# Side-chain changes in an antibody Fv designed against a DUF1810 protein

The target was a DUF1810 domain-containing protein from Polynucleobacter.

Target sequence: MNHSVNHQELELNHFLEAQDEVWSEVLLELKNGRKETHWMWFIFPQLLGLGKSPMSIKYAIKNNEHAKAYWNQPILGARLRECFDLVEQSGKKPIEIFGDIDTKKYNSCKKLFKQFTNN

Starting Fv, numbered sequentially along each chain: VH: EVQLVESGGALVQPGRSLRLSCAASGFTFSRKYMHWVRQAPGKGLEWVSGINASGGSTGYADSVKGRFTISRDNAKNSLYLQVNSLRAEDTALYYCVKFSLAWDAEIYDPEELYYWGQGTLVTVSS VL: DIVMTQFPLSLPVTPGEPASISCRSSQSENPIILPYFIDWYLQKPGQSPQLLIYLGSMRASGVPDRFSGSGSGTDFTLKISRVEAEDVGVYYCMQDLGGRTFGQGTRLEIK

The two are predicted to dock like this:
């Protein structure tokens, strides 16, 4: 996995660290079609400036170059694609899965990363 | 209850090696990034090394890079630090540390989120 | 690596008065997000460090509201509004954006 220390990799490591701690819960909750624990900030990150809380800013995507690096990172990119697939496969509307506020985070994240889909 | 218990510290001569161990309990060790932080007598804290949940990614402070190796055994809930080519400036209390995510502070006890062991003392003296 | 510089290194205070500890980062490449990667720790005499502030400004559970953290860009501050005898110890800032590095510590002592 990522052993190299540089600024772009450091700007991604906090996502890996946060996700590794909760990944099993994320998968289970999405497969069940209902988010129950707190992980939206770093599982469905959104562009900097959209959230105002300390967590939203810590786990924000700074710009398109950062988003591209995130999408192309082998673990982070694969996880995000899997999460999008699980939401779509649930047959539920995002608001049924995430509730009102977290659906906005999901939609913002999906909009940001849509530019990299359909390779 | 979270517990981190370090062992393996000793008095050794310069150039020798030690293996420090940390036994973890009270949390899902295999999901957590783990770290070593050291504190020389009367001095401040210095991050030494970190390792991700799987053990596939590691980091080291410049002062120990090439001499120290962090590892983990998730089946044994154990963290390790191999400390080679020890120098006098490596003399320190070595803490095993769990730095956890903070967004669940309202739901989780902060002590479970951030926890430090008691430390194991390495003394390097000629 | 990102160097964290604390000031002052020694801080004698009179009980009941405010105290302020500064921490400055050598790295300015991420000035918008870096403040949210700052933690503050207190190490009381003979104890392991304990978390006081995370995410730059959030108090850890059980930490009195007389402790506050703030900062922007590369400059961060821990404030104690009214120092109590139990606040004696060494305070460290830490950044976790680029590895994990601590400031040198600020020893708070009662006059």
């Amino acid at each position: 996995m990522n052993h190299s220390v540089n600024h772009q990799e450091l700007e991604l490591n906090h996502f890996l660290e946060a996700q590794d701690e909760v990944w099993s819960e994320v998968l289970l909750e999405l497969k069940n079609g209902r988010k129950e624990t707190h992980w939206m900030w770093f599982i469905f990150p959104q562009l900097l400036g959209l959230g105002k809380s300390p967590m939203s800013i810590k786990y924000a995507i700074k710009n398109n170059e950062h988003a591209k690096a995130y999408w192309n990172q082998p673990i982070l990119g694969a996880r995000l694609r899997e999460c999008f697939d699980l939401v779509e496969q649930s047959g539920k509307k995002p608001i049924e899965i995430f509730g009102d506020i977290d659906t906005k985070k999901y939609n913002s994240c999906k909009k940001l990363f849509k530019q990299f889909t359909n390779n | 209850e979270v517990q981190l218990v370090e062992s393996g510290g000793a008095l050794v001569q310069p150039g020798r090696s030690l293996r420090l161990s940390c036994a973890a309990s009270g949390f899902t060790f295999s999901r957590k990034y783990m770290h070593w932080v050291r504190q020389a007598p009367g001095k401040g804290l210095e991050w030494v090394s970190g390792i991700n949940a799987s053990g596939g990614s590691t980091g080291y402070a410049d002062s120990v890079k090439g001499r120290f190796t962090i590892s983990r055994d998730n089946a044994k809930n154990s963290l390790y630090l191999q400390v080679n080519s020890l120098r006098a400036e490596d003399t320190a209390l070595y803490y095993c540390v769990k730095f956890s995510l903070a967004w669940d502070a309202e739901i989780y006890d902060p002590e479970e989120l951030y926890y430090w062991g008691q430390g194991t003392l390495v003394t390097v003296s000629s | 690596d990102i160097v964290m510089t604390q000031f002052p290194l020694s801080l004698p205070v009179t009980p009941g008065e405010p105290a302020s500890i500064s921490c400055r980062s050598s790295q300015s490449e991420n000035p918008i997000i870096l403040p949210y990667f700052i933690d503050w720790y207190l190490q009381k005499p003979g104890q392991s460090p304990q978390l006081l502030i995370y995410l730059g400004s959030m108090r850890a559970s059980g930490v009195p509201d007389r402790f506050s953290g703030s900062g922007s860009g590369t400059d961060f501050t821990l404030k104690i509004s009214r120092v109590e005898a139990e606040d004696v110890g060494v305070y460290y800032c830490m950044q976790d954006l680029g590895g994990r590095t601590f400031g040198q510590g600020t020893r708070l002592e009662i006059k």

All structures and effects on binding described here were inferred by computation, not measured.

## 1. Heavy-chain Asp109 and light-chain Ile32

The first variant had serine in place of heavy-chain Asp109, which made no steady target contact, and tyrosine in place of light-chain Ile32, which lay against target Leu48. It ranked better and became the incumbent. Tyr32 still met Leu48 and Ser109 remained unengaged. Elsewhere, heavy-chain Lys98 gained a salt bridge to target Glu21 and heavy-chain Leu101 reached target Glu17. The benefit may have been indirect, and neither change could be credited alone.

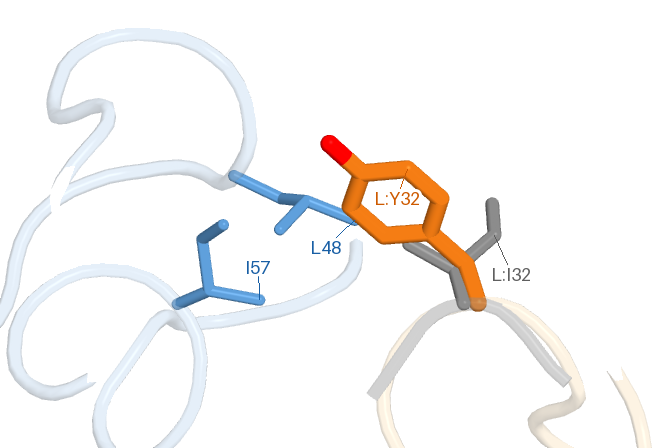
Tyrosine (new, orange) in place of light-chain Ile32 (old, gray), with target Leu48 and Ile57 in blue. In every panel, a dashed line is a polar contact in that particular model; the text counts only contacts that most of the models share.

## 2. Heavy-chain Arg31 and light-chain Tyr36

Tyrosine in place of heavy-chain Arg31 was paired with glutamate in place of light-chain Tyr36. The arginine had hydrogen-bonded to target Ser24 and formed a salt bridge with Glu25, while Tyr36 had covered target Pro54, Ile57 and Lys58. The variant came out far behind in the prediction and was dropped. It could not be placed reliably on the target. Removing a charge pair and putting a carboxylate on a largely nonpolar patch were both plausible causes.

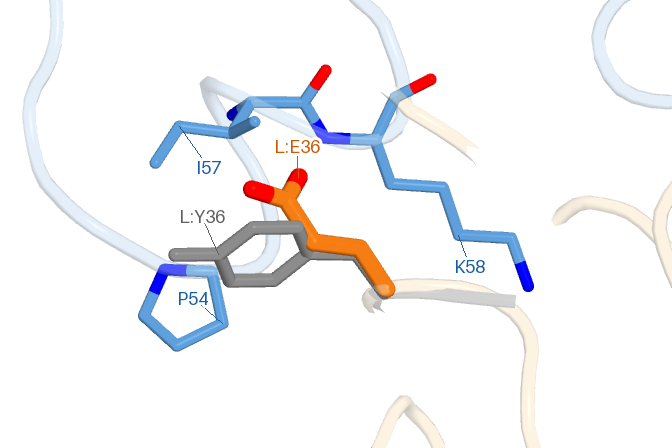
Glutamate in place of light-chain Tyr36, overlaid on the earlier pose beside target Pro54, Ile57 and Lys58.

## 3. Heavy-chain Arg31 and Leu101

The heavy chain received lysine in place of Arg31, the partner of target Ser24 and Glu25, and asparagine in place of Leu101, which rested on target Glu17 and Glu21. The pair was expected to reduce affinity and was not kept. Lys31 preserved both interactions, but Asn101 traded the leucine's packing for a hydrogen bond to target Tyr59, and heavy-chain Lys98 lost its bridge to Glu21. This pointed toward position 101, although neither change was isolated.

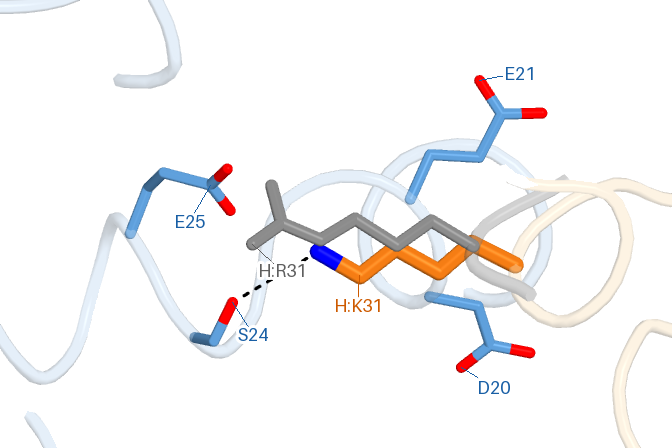
Lysine in place of heavy-chain Arg31, with target Asp20, Glu21, Ser24 and Glu25.

## 4. Heavy-chain Trp103

This variant carried phenylalanine in place of heavy-chain Trp103, a CDR-H3 residue touching target Val22, Phe42 and Met55. The change was predicted to be harmless but no improvement, so the incumbent stood. Phe103 kept Val22 and Phe42 and exchanged Met55 for Ala18, suggesting that a smaller aromatic ring served this hydrophobic patch about equally well.

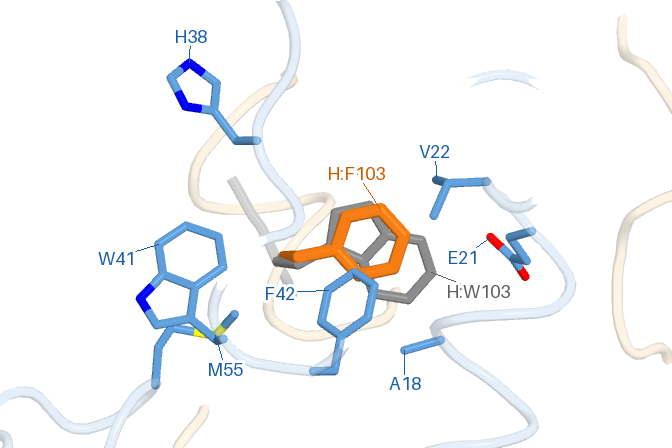
Phenylalanine in place of heavy-chain Trp103, among target residues including Ala18, Val22, Phe42 and Met55.

## 5. Heavy-chain Tyr33 and Trp103

Phenylalanine in place of heavy-chain Trp103 was tried again, now with phenylalanine in place of heavy-chain Tyr33. That CDR-H1 tyrosine had touched target Met1, Glu17 and Asp20, hydrogen-bonding to the last. The combination was expected to enhance affinity, and both changes were carried forward.

Phe33 lay against target Leu16, Glu17 and Asp20, and Phe103 against Ala18, Glu21, Val22 and Phe42. Heavy-chain His35 and the backbone of heavy-chain Ala53 gained hydrogen bonds to target Glu17 and Asp20, respectively, while light-chain Glu29 and Tyr32 lost contact with target His7 and Leu48. Since Phe103 alone had been neutral, Phe33 was the likelier contributor, perhaps because a ring without a hydroxyl settled better against the helix.

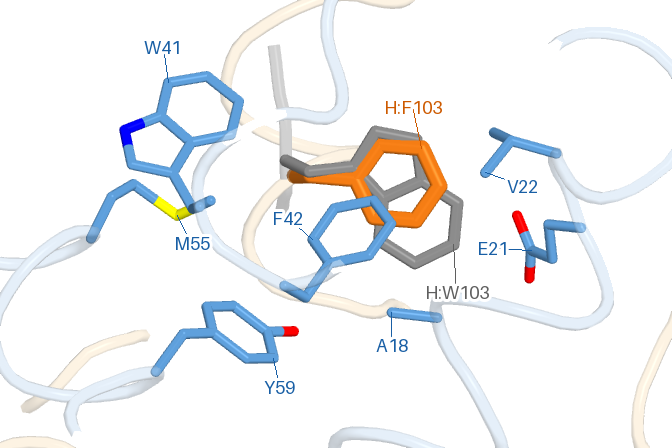
Phenylalanine in place of heavy-chain Trp103, near target Ala18, Glu21, Val22 and Phe42.

## 6. Light-chain Tyr36 and Arg100

The light chain took glutamine in place of Tyr36, which covered target Pro54, Ile57 and Lys58, and lysine in place of Arg100, which formed a salt bridge with target Glu17. This variant ranked worse and was set aside. Both new residues kept their predecessors' partners, and contacts elsewhere were reshuffled, leaving no clear explanation. Polar glutamine may have suited the patch less well, or lysine may have paired less effectively with the carboxylate.

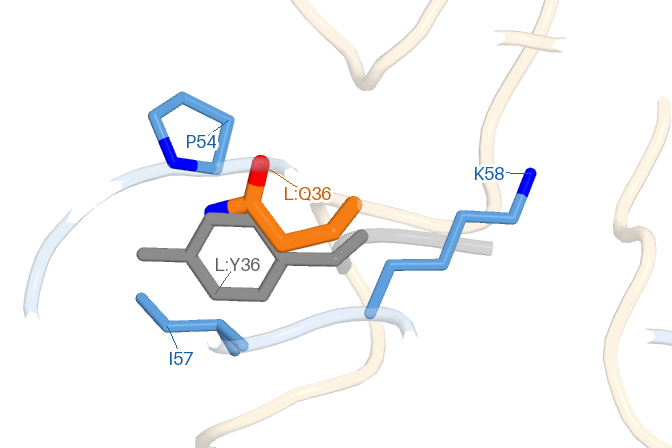
Glutamine in place of light-chain Tyr36, with target Pro54, Ile57 and Lys58.

## 7. Heavy-chain Leu101 and light-chain Phe37

Phenylalanine in place of heavy-chain Leu101 accompanied methionine in place of light-chain Phe37. Leu101 had contacted target Glu17, Ala18 and Glu21, and Phe37 had contacted target His14 and Lys58. By the model, the variant was much less likely to bind, and it was rejected. Those contacts survived and Phe101 also reached target Phe42, but the Fv shifted and light-chain Leu97 lost target Glu11. Extra bulk at 101, loss of the rigid ring at 37, or both may have disturbed the fit.

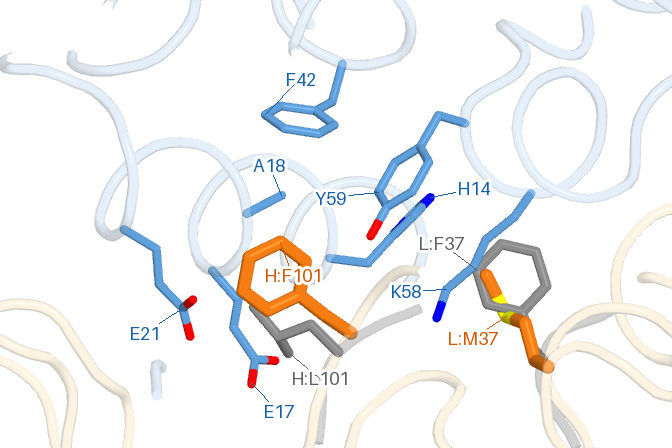
Phenylalanine in place of heavy-chain Leu101 and methionine in place of light-chain Phe37, near target His14, Glu17, Phe42 and Lys58.

## 8. Light-chain Tyr36

Tryptophan in place of Tyr36 altered only the light-chain residue lying over target Pro54, Ile57 and Lys58. It was predicted to be harmful, and tyrosine stayed. Trp36 touched the same residues, while heavy-chain Phe103 gained target Met55 and light-chain Glu29 regained target His7. The contacts did not explain the decline, though the larger indole may have fitted awkwardly.

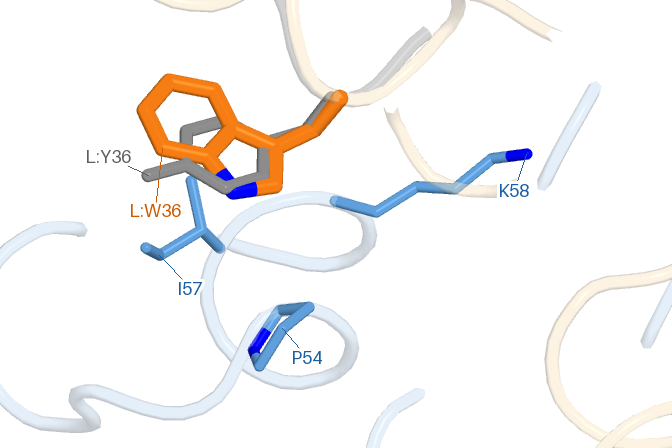
Tryptophan in place of light-chain Tyr36, with target Pro54, Ile57 and Lys58.

## 9. Light-chain Gly99

Next came leucine in place of light-chain Gly99, a CDR-L3 residue with no lasting target contact. The variant came out ahead in the prediction and became the incumbent. Leu99 had no steady partner either, and heavy-chain His35, heavy-chain Glu106 and light-chain Leu97 lost their respective contacts with target Glu17, Met55 and Glu11. Nothing in the contacts accounted for the gain; stiffening of the loop on losing a flexible glycine was one possibility.

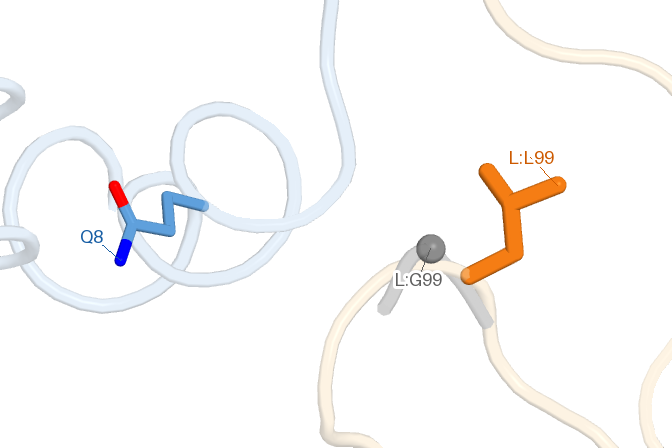
Leucine in place of light-chain Gly99, with target Gln8.

## 10. Heavy-chain Asp104 and light-chain Arg100

This variant combined glycine in place of heavy-chain Asp104, which had no steady target partner, with glutamate in place of light-chain Arg100, the counter-charge to target Glu17. It ranked far worse and was discarded. Neither new residue engaged the target. The charge reversal was the likelier cause, since it removed a salt bridge and presented an acid to an acidic helix, although the glycine could also have loosened CDR-H3.

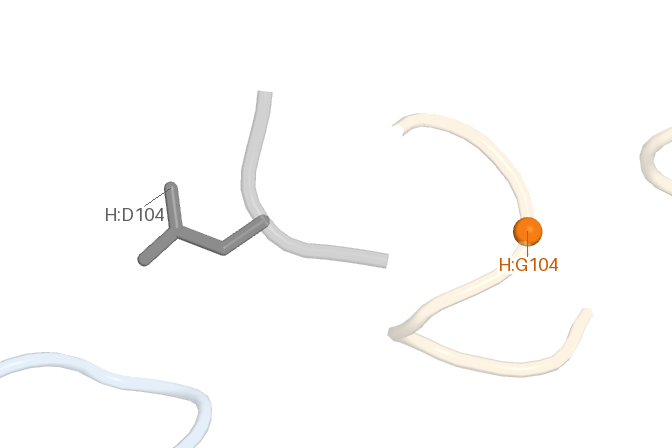
Glycine in place of heavy-chain Asp104, with the old binder overlaid on the new pose and no target residue near enough to draw.

## 11. Light-chain Met58

Tyrosine in place of light-chain Met58 altered a CDR-L2 residue that only grazed target Pro54. The variant came out about level in the prediction and was not adopted. The ring made fuller contact with Pro54, but extra packing at this apparently peripheral site seemed to count for little.

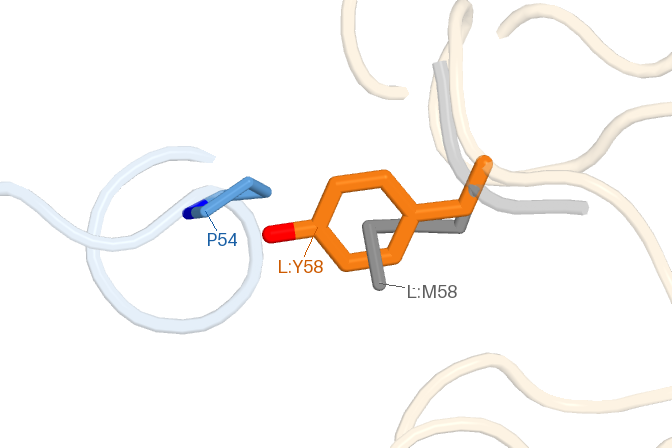
Tyrosine in place of light-chain Met58, beside target Pro54.

## 12. Heavy-chain Phe33

Tyrosine in place of heavy-chain Phe33 returned a hydroxyl to the ring lying against target Leu16, Glu17 and Asp20. The reversion was expected to reduce affinity, so phenylalanine remained. Tyr33 recovered its hydrogen bond to Asp20 but lost Leu16. This single change isolated the preference for phenylalanine and suggested that nonpolar packing was worth more here than the hydrogen bond.

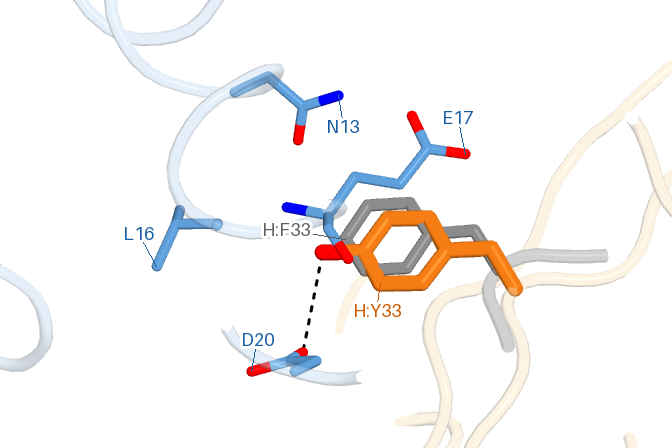
Tyrosine in place of heavy-chain Phe33, with target Asn13, Leu16, Glu17 and Asp20.

## 13. Heavy-chain Tyr108 and light-chain Tyr36

Phenylalanine in place of heavy-chain Tyr108, which lacked steady target contact, was combined with valine in place of light-chain Tyr36, which covered target Pro54, Ile57 and Lys58. The variant ranked about the same, leaving the incumbent unchanged. Val36 kept those partners, and light-chain Ile33 also reached Ile57. An aromatic ring thus seemed dispensable at position 36, though compensation by Phe108 could not be excluded.

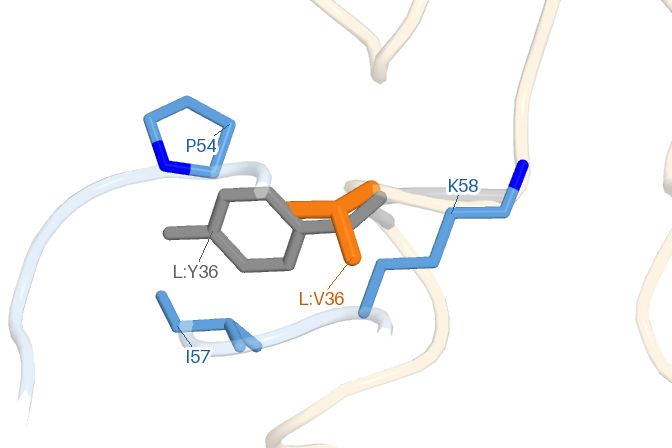
Valine in place of light-chain Tyr36, with target Pro54, Ile57 and Lys58.

## 14. Heavy-chain Phe103 and light-chain Phe37

Tyrosine in place of heavy-chain Phe103 was paired with leucine in place of light-chain Phe37. Phe103 had touched target Phe42, and Phe37 had touched target His14 and Lys58. The pair was predicted to be very harmful and was rejected. The Fv shifted, Tyr103 made no steady contact, and Leu37 kept only Lys58. Light-chain Tyr36 lost Lys58, and light-chain Asp96 came near the like-charged target Glu17. A hydroxyl may have been unwelcome in the hydrophobic patch, and His14 may have needed an aromatic partner, but the effects were not separated.

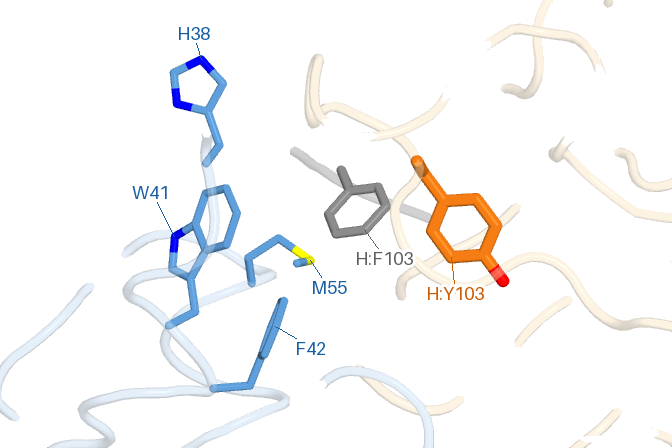
Tyrosine in place of heavy-chain Phe103, with target His38, Trp41, Phe42 and Met55.

## The best design and what the predictions favored

Variant 9 was the best overall and ranked far better than the start, with a confidently predicted interface. It carried heavy-chain Phe33, Phe103 and Ser109 and light-chain Tyr32 and Leu99.

Final sequence: VH: EVQLVESGGALVQPGRSLRLSCAASGFTFSRKFMHWVRQAPGKGLEWVSGINASGGSTGYADSVKGRFTISRDNAKNSLYLQVNSLRAEDTALYYCVKFSLAFDAEIYSPEELYYWGQGTLVTVSS VL: DIVMTQFPLSLPVTPGEPASISCRSSQSENPYILPYFIDWYLQKPGQSPQLLIYLGSMRASGVPDRFSGSGSGTDFTLKISRVEAEDVGVYYCMQDLGLRTFGQGTRLEIK

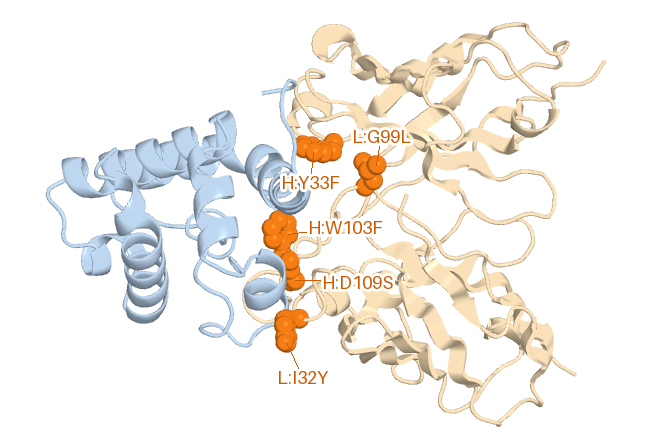
The final complex, with the target pale blue, the binder pale orange and side chains differing from the start as orange spheres.

The predictions favored positive charges facing the target's acidic residues: heavy-chain Arg31 at Glu25, heavy-chain Lys32 and Lys98 at Glu21, and light-chain Arg100 at Glu17. Light-chain Asp96 likewise paired with target Lys58. Alongside these, they favored nonpolar heavy-chain packing, with phenylalanine at 33 against target Leu16, leucine at 101 against target Glu17 and Glu21, and phenylalanine or tryptophan at 103 against target Phe42. On the light chain, tyrosine or possibly valine at 36 suited target Pro54 and Ile57, phenylalanine at 37 suited target His14 and Lys58, and leucine outranked glycine at 99 without steady contact.

The clearest choices to avoid were tyrosine at heavy-chain 33 and tryptophan at light-chain 36, each disfavored alone. From paired changes only, the predictions also argued against removing the positive charge at heavy-chain 31 or light-chain 100, replacing heavy-chain Leu101 or light-chain Phe37, adding a hydroxyl at heavy-chain 103, and putting glutamate or glutamine at light-chain 36.